Fitting a nanobody to a Nitrosopumilus output domain

How does a binder cover an oily patch of helices while accommodating the charged side chains and backbone polar groups among them? That is the problem posed by this site on a Nitrosopumilus output domain-containing protein from Nitrososphaeria. The sequence shown may be one domain of the protein.

Target: MQNQHATNHDEFVIRVSKLVREHLTRVLGNSTVMVIDSWLRQRGCRGIEDVCIDPEKVKLYLHMIFRDAAILLENEVARALEEEFLSYPEDNDHVKEVMLIVKKLRTHNR

Starting nanobody (VHH): EVQLVESGGGVVQPGGSLRLSCAASGSISGLIRMAWYRQAPGKQRELVALITGVGTPLSADSVKGRFTISRVNAKDTVYLQMNSLRPEDTALYYCYMLLIRGGGFPDYWGQGTLVTVSS

The two are predicted to dock like this:
């Protein structure tokens, strides 16, 4: 039971992380993403795609690096995540988790 | 140290066009992005468009389809082509640059160039 939940969650985290990284690499370029990853890892994140674990912390760091441009990147990531999981049932636990991440990414404090 | 100098602002009628230029002096190694921001009277500064170090442009929804950001690879210069200008585009337009340097993310701002859209 515990192994199956951990395995399924690990696969989910990997899938979300891959999608986020692919999208950001297309927009920013691989060298830029790698430097941002290094910067974030020094500050306790696994990398720029770490939205599943602590989306508020990753969002904070994106705003520190990108300032106002972070809003554009966050909206693009939110849209990509939403589109990837559109076909899944709404009562799926992974879909619920993704939609919470999407909501947090779209929340832009004033 | 990097210095940014904007040019190309002016007065134009609605529906007109302007091309803004921003020239960077100094080393821009480690470039993350160049961008244009604007600030209209009584409003907060807002991002208009950016271009990443690999040349990917992104634009705010309010100017999408009308404004195009571009960069000449051999030059430290970015341009903003503004077409179909509207009175609400009236603002002071700022050039912006973000770099990766020494483990940090220094940024640089120009002093701005004024764009006025009025009949």
């Amino acid at each position: 039971m515990q192994n199956q939940h951990a395995t399924n969650h690990d696969e989910f985290v990997i899938r979300v992380s891959k999608l986020v990284r692919e999208h950001l690499t297309r927009v920013l370029g691989n060298s830029t993403v790698m430097v941002i990853d290094s910067w974030l890892r020094q500050r306790g994140c696994r990398g720029i795609e770490d939205v599943c674990i602590d989306p508020e912390k990753v969002k904070l760091y994106l705003h520190m690096i990108f300032r106002d441009a972070a809003i554009l990147l966050e909206n693009e990531v939110a849209r990509a995540l939403e589109e990837e999981f559109l076909s899944y049932p709404e009562d799926n636990d992974h879909v619920k988790e993704v939609m919470l991440i999407v909501k947090k990414l779209r929340t832009h404090n004033r | 140290e990097v210095q940014l100098v904007e040019s190309g602002g002016g007065v134009v009628q609605p529906g007109g066009s302007l091309r803004l230029s921003c020239a960077a002096s100094g080393s821009i190694s480690g470039l993350i992005r160049m961008a244009w921001y604007r600030q209209a009277p009584g409003k907060q500064r807002e991002l208009v468009a950016l271009i990443t170090g690999v040349g990917t442009p992104l634009s705010a929804d309010s100017v999408k389809g009308r404004f195009t950001i571009s960069r000449v690879n051999a030059k430290d210069t970015v341009y903003l082509q503004m077409n179909s200008l509207r009175p609400e585009d009236t603002a002071l337009y700022y050039c912006y640059m973000l770099l990766i340097r020494g483990g940090g993310f220094p940024d640089y701002w120009g002093q701005g160039t004024l764009v006025t859209v009025s009949s």

Residues are numbered sequentially along each chain, with no antibody numbering scheme. The target's helices offer nonpolar V27, L28, V35, W39, I65, F66, A69 and L72 alongside acidic D68 and E76, while G29 and basic R67 lie in loops.

All structures and binding effects described here come from computation, not measurement. Each variant carries one mutation in the binder and is compared with the incumbent, the best design so far.

1. Binder G103, in CDR3, has no steady contact with the target. How would G103->K change the binder's engagement? Prediction: it leaves engagement about the same, and the starting design remains the incumbent. The variant cannot be placed on the target with confidence, so the tie is uncertain and says little about where the lysine goes.

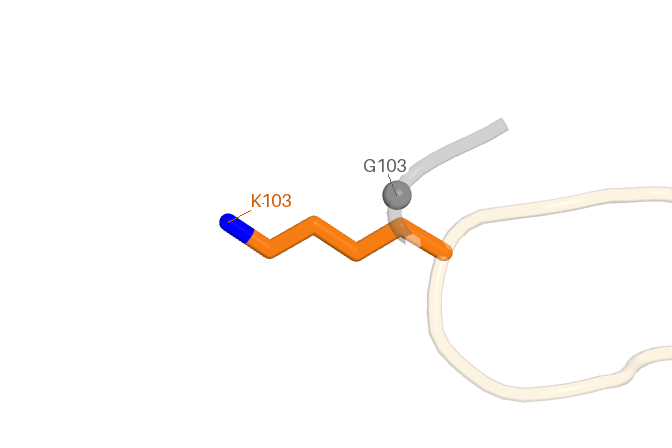
G103->K, with no target residue near enough to draw; close-ups show the old side chain in gray, the new one in orange and target residues in blue. Only one of the repeated predictions is pictured each time, with dashes for its possible hydrogen bonds; the description keeps to bonds found in a majority of the models.

2. Binder L58, in CDR2, rests against target L72. Is the L58->A variant a stronger binder? Prediction: no, it is weaker, and L58 stays. There is no reliable pose from which to read new contacts. A plausible explanation is that alanine's methyl group is too short to cover L72 as leucine does.

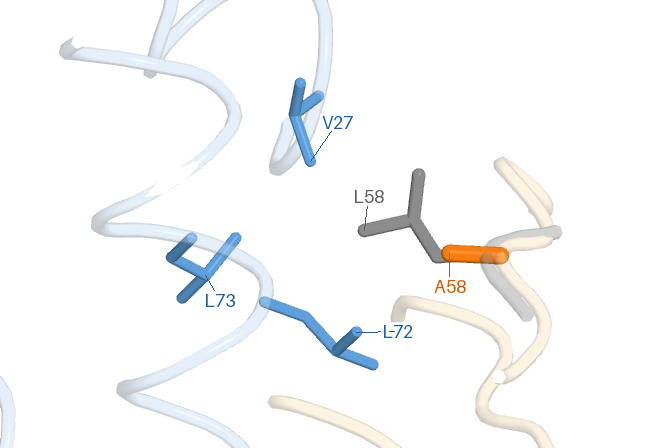
L58->A with target V27, L72 and L73.

3. Binder I100, in CDR3, lies against target V35. Is the I100->S variant best tagged better, worse or tie? Prediction: better, and it becomes the incumbent. The smaller, polar serine still touches V35 and finds no new partner, so the contacts do not explain the gain.

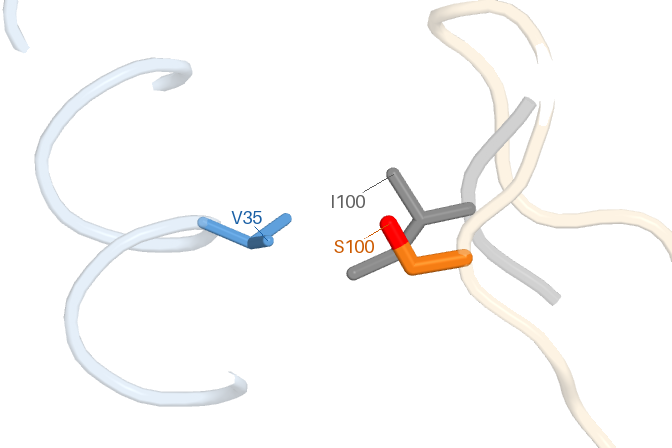
I100->S with target V35.

4. Binder V54, in CDR2, sits against target L28 and G29, where a helix gives way to a loop. What would V54->L do to engagement? Prediction: it weakens engagement greatly, so V54 stays. No dependable pose emerges. Glycine has no side chain, which lets a binder come close to the target's backbone, and the longer leucine may not fit in that space.

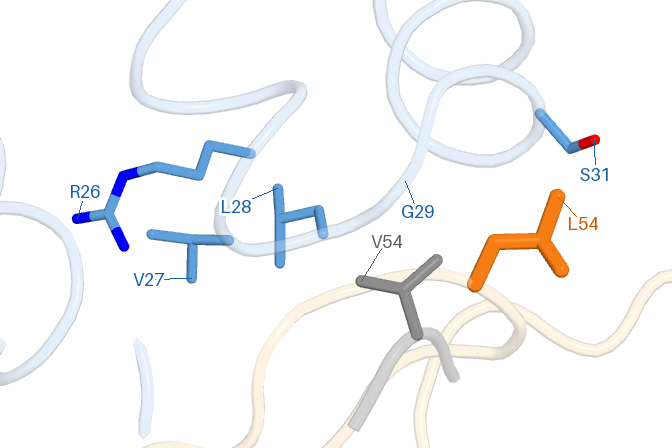
V54->L with target R26, V27, L28, G29 and S31.

5. Binder T56, in CDR2, touches target V27 and hydrogen-bonds to its backbone. Is the T56->F variant a stronger binder? Prediction: yes, stronger, and it takes over as incumbent, with S100 retained. Phenylalanine gives up the hydrogen bond but keeps the contact with V27. A nonpolar cover for that valine is probably worth more here than the hydroxyl, whose bond must compete with water.

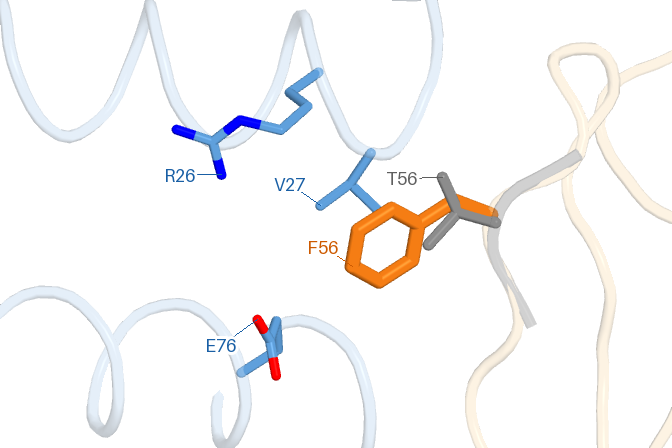
T56->F with target R26, V27 and E76.

6. In the incumbent, binder S100 only grazes target V35. Which tag suits the S100->T variant: better, worse or tie? Prediction: tie, so S100 stays. Threonine keeps a hydroxyl, adds a methyl group and makes firmer contact with V35. That extra packing appears to matter little.

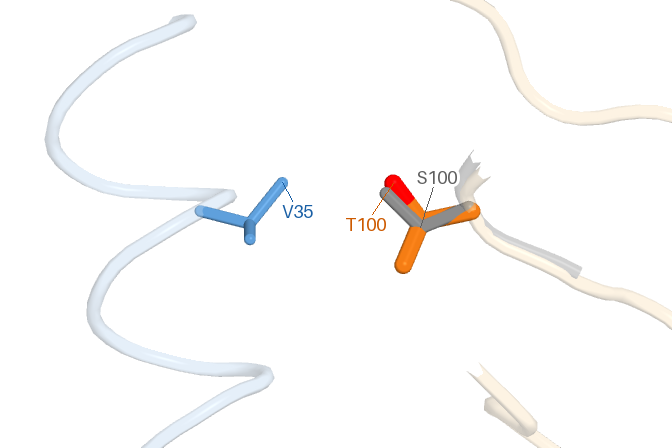
S100->T with target V35.

7. Binder R33, in CDR1, lies against target A69 and hydrogen-bonds to the backbone of target F66. How would R33->I change engagement? Prediction: it strengthens engagement greatly, and I33 joins S100 and F56 in the new incumbent. Isoleucine only brushes A69 and cannot make the hydrogen bond, and binder Y37 also loses a hydrogen bond to target D68. Since the gain comes without new contacts, it probably reflects the removal of arginine, whose charge may be costly to bury beside the nonpolar F66 and A69.

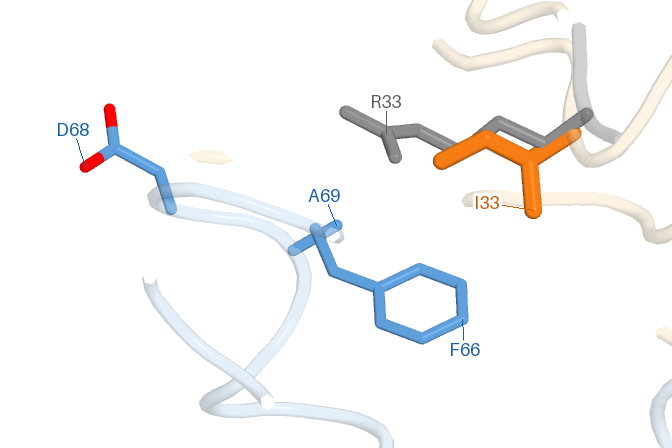
R33->I with target F66, D68 and A69.

8. Binder D107, in CDR3, lies against target R67 and forms a salt bridge with it. Does the D107->G variant bind more strongly? Prediction: no, it is much weaker, and D107 stays. Glycine has no steady contact with the target, and the nanobody adopts a different pose. The charge pair probably helps fix the binder's orientation, although glycine may also loosen the loop.

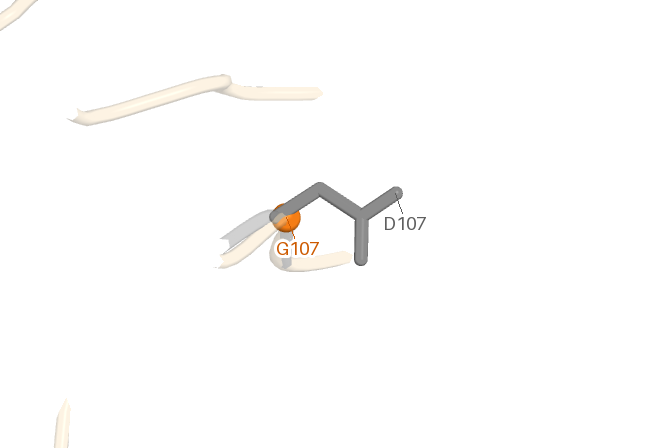
D107->G, with the old binder laid onto the new pose and no target residue near enough to draw.

9. Binder G103 now makes a glancing contact with target W39. Is the G103->I variant better, worse or a tie? Prediction: a tie, and glycine stays. Isoleucine could in principle pack on a tryptophan ring, but it too only skims W39. Together with the less certain lysine result, this suggests that the position contributes little to the interface.

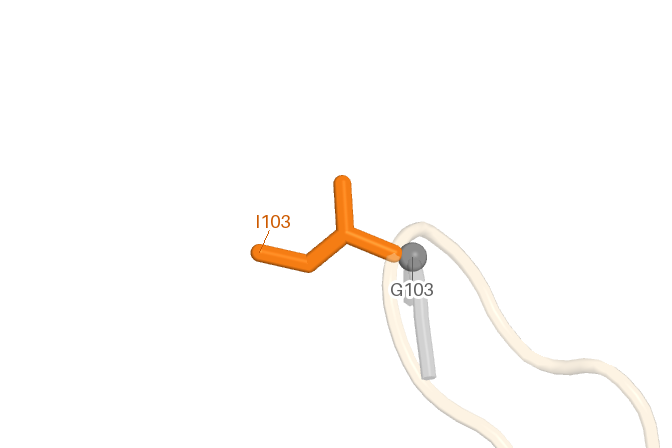
G103->I, with no target residue near enough to draw.

10. Binder I32, in CDR1, nestles against target T32 and F66. How would I32->L affect engagement? Prediction: it leaves engagement essentially unchanged, and I32 stays. Leucine meets the same target residues. The two side chains match in size and nonpolar character, and this spot seems indifferent to where the chain branches.

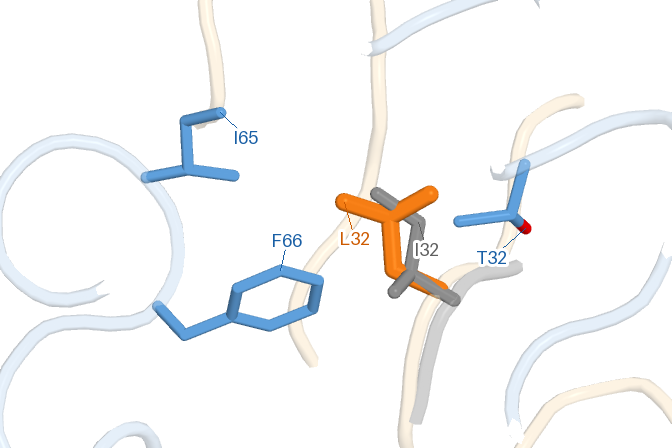
I32->L with target T32, I65 and F66.

11. Binder S100 still has only a light touch on target V35. Is the S100->M variant a stronger binder? Prediction: no, it binds about as well, and the incumbent stands. The long, flexible methionine reaches target S31 and T32 as well as V35. The wider contact may be offset by the cost of holding that chain still, or may simply be too peripheral to count.

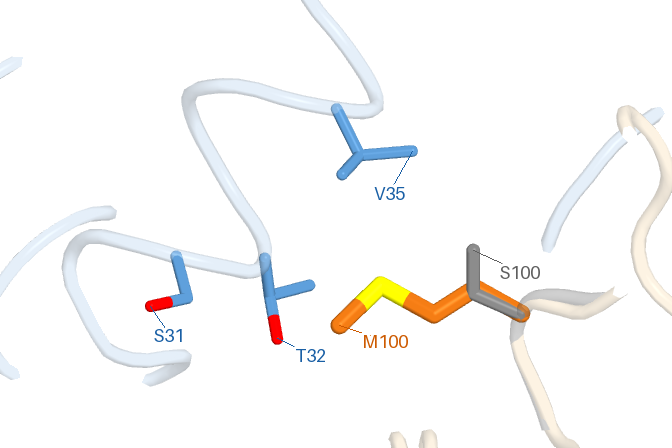
S100->M with target S31, T32 and V35.

12. Binder Y96, at the base of CDR3, just reaches target R67. Which tag fits the Y96->S variant: better, worse or tie? Prediction: tie, so Y96 stays. Serine makes no steady contact with the target. An aromatic ring can interact favorably with arginine, but this one is probably too loosely engaged for its loss to matter.

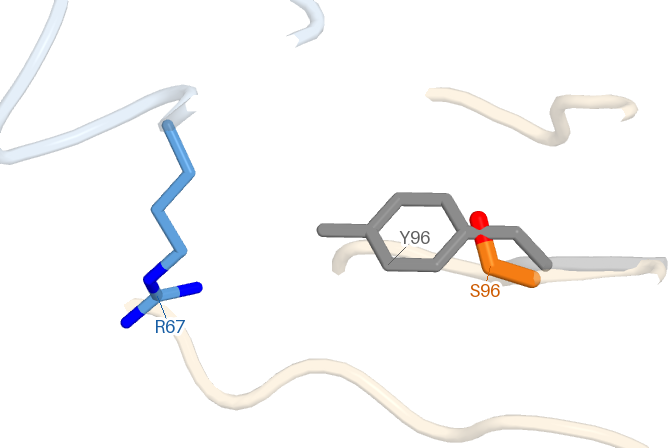
Y96->S with target R67.

13. Binder D107 holds target R67 through close contact and a salt bridge. How would D107->T change engagement? Prediction: it weakens engagement greatly, and aspartate stays. Threonine has no lasting contact with the target, and the pose changes. Because a polar side chain of similar size fares as poorly as glycine, the missing negative charge is a likelier cause than added flexibility.

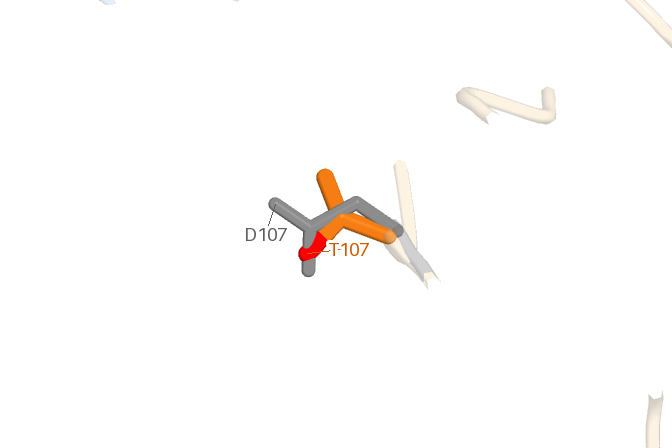
D107->T, with the old binder laid onto the new pose and no target residue near enough to draw.

14. Binder F56 covers target V27. Does the F56->I variant bind more strongly? Prediction: no, it binds about as well, and F56 stays. Isoleucine also rests on V27. The position therefore seems to reward nonpolar surface without requiring an aromatic ring.

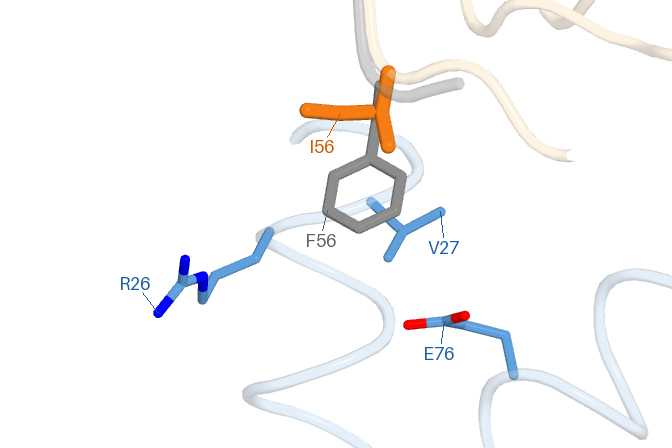
F56->I with target R26, V27 and E76.

15. Binder S100 sits at the edge of contact with target V35. Is the S100->I variant, which restores the starting residue, better, worse or a tie? Prediction: a tie, and serine stays. Isoleucine lies against target T32 and V35. The advantage of serine in variant 3 does not reappear now that F56 and I33 are present, so it may depend on the rest of the binder and is no basis for a rule favoring small polar residues here.

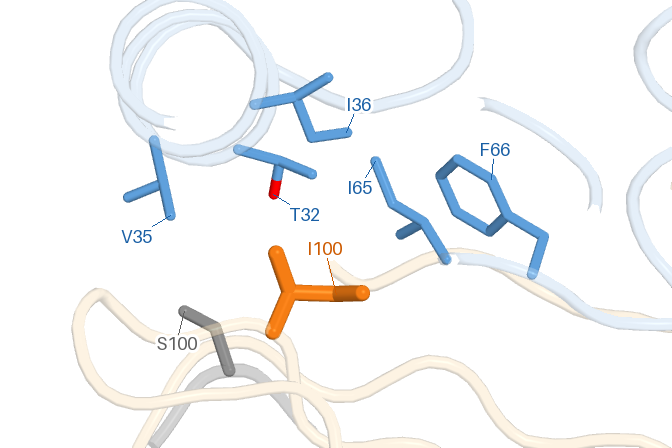
S100->I with target T32, V35, I36, I65 and F66.

16. Binder I33 lightly touches target A69. What would I33->V do to engagement? Prediction: it leaves engagement about the same, and I33 stays. Valine, shorter by a carbon, has no steady target contact at all. This supports the inference that the gain at position 33 comes from removing arginine more than from anything isoleucine touches.

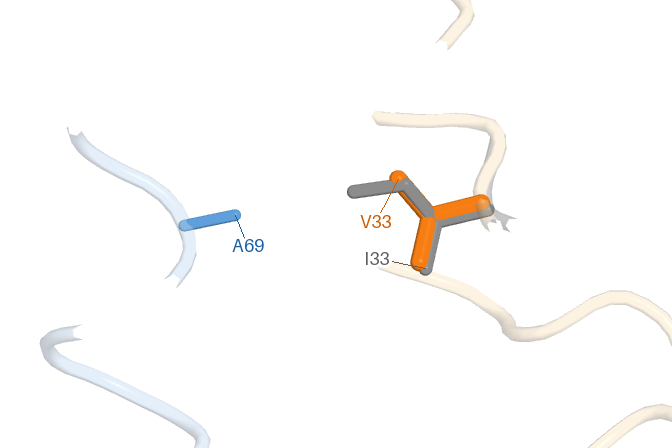
I33->V with target A69.

17. Binder T52, in CDR2, packs against target V27 and L28 and hydrogen-bonds to the backbone of V27. Is the T52->I variant a stronger binder? Prediction: no, it is much weaker, and T52 stays. Isoleucine keeps the packing but loses the hydrogen bond. Elsewhere, binder I33 gains contact with target F66, while binder V54 loses touch with target G29. The hydroxyl probably satisfies a sheltered backbone group and seats CDR2, and the extra bulk may also displace the loop.

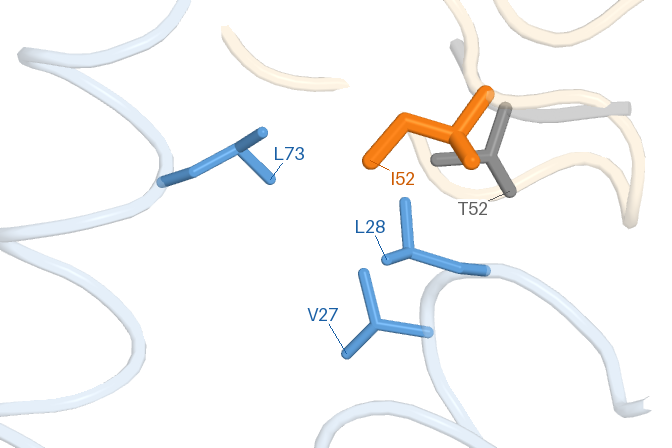
T52->I with target V27, L28 and L73.

18. Binder T52 again starts against target V27 and L28, with its hydrogen bond to the V27 backbone. Which tag suits the T52->W variant: better, worse or tie? Prediction: worse, by a wide margin, so threonine stays. Tryptophan touches V27 and L28 and extends to target F66 and L73, and binder L47 gains contact with target D68. As with isoleucine, the hydrogen bond is gone, and added packing apparently cannot compensate. Both replacements are larger than threonine, so crowding cannot be separated from loss of the hydroxyl.

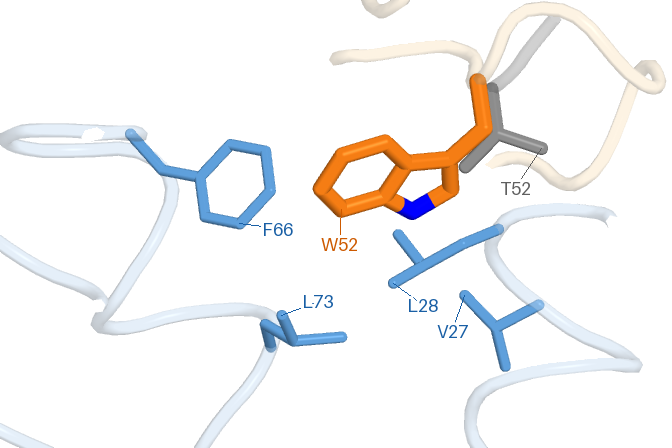
T52->W with target V27, L28, F66 and L73.

19. Binder F56 rests its ring on target V27. How would F56->V change engagement? Prediction: it leaves engagement about the same, and F56 stays. Valine maintains the contact with V27. It has nearly the shape of the original threonine, with a methyl in place of the hydroxyl, which suggests that nonpolar character matters more than size at this position.

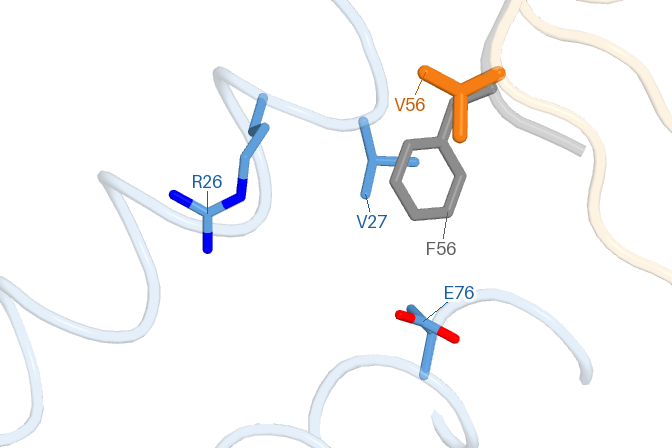
F56->V with target R26, V27 and E76.

The best design overall is variant 7, which carries R33->I, T56->F and I100->S. It is predicted to bind far better than the starting nanobody, and its interface is modelled with confidence.

Final nanobody: EVQLVESGGGVVQPGGSLRLSCAASGSISGLIIMAWYRQAPGKQRELVALITGVGFPLSADSVKGRFTISRVNAKDTVYLQMNSLRPEDTALYYCYMLLSRGGGFPDYWGQGTLVTVSS

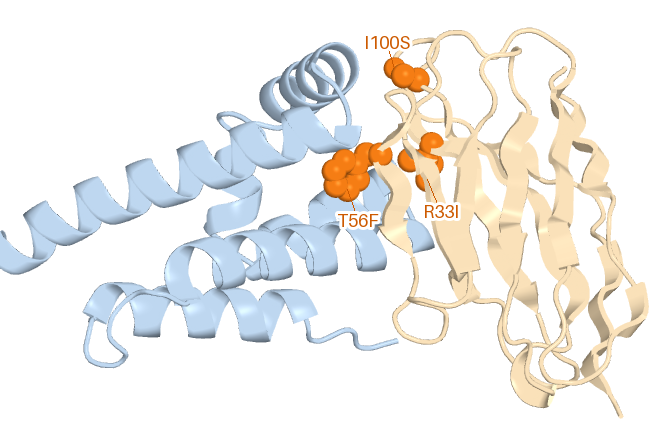
The whole final complex, with the target in pale blue, the binder in pale orange and the side chains that differ from the start as orange spheres.

What does this target want from a binder? The predictions favor nonpolar cover for its helices, held in place by well-positioned polar groups. They favor a small hydroxyl-bearing residue at binder position 52, bonded to the backbone of target V27, and an acid at 107, paired with target R67. Around these, they favor a compact valine at 54 against target L28 and G29, a nonpolar residue at 56 on target V27 (F, I or V), and leucine at 58 against target L72 and E76. Isoleucine or leucine suits position 32, against target T32 and F66, and an uncharged isoleucine or valine suits 33.

Other modelled contacts are not tested by mutation. Binder F105 lies against target V35, W39 and I65 and makes a backbone hydrogen bond to R67, and binder L98 covers target F66. In the framework, L47 meets target A69 and L72, L50 meets target L72, and Y37 and R45 engage target D68 through packing and a salt bridge, respectively.

The predictions disfavor arginine at binder position 33, bulky replacements for T52 and loss of the acid at 107. They also disfavor lengthening 54 or trimming 58, though neither of those variants has a reliable pose. In the final design, the substitutions tried at 96, 100 and 103 make little predicted difference, even where they add contact.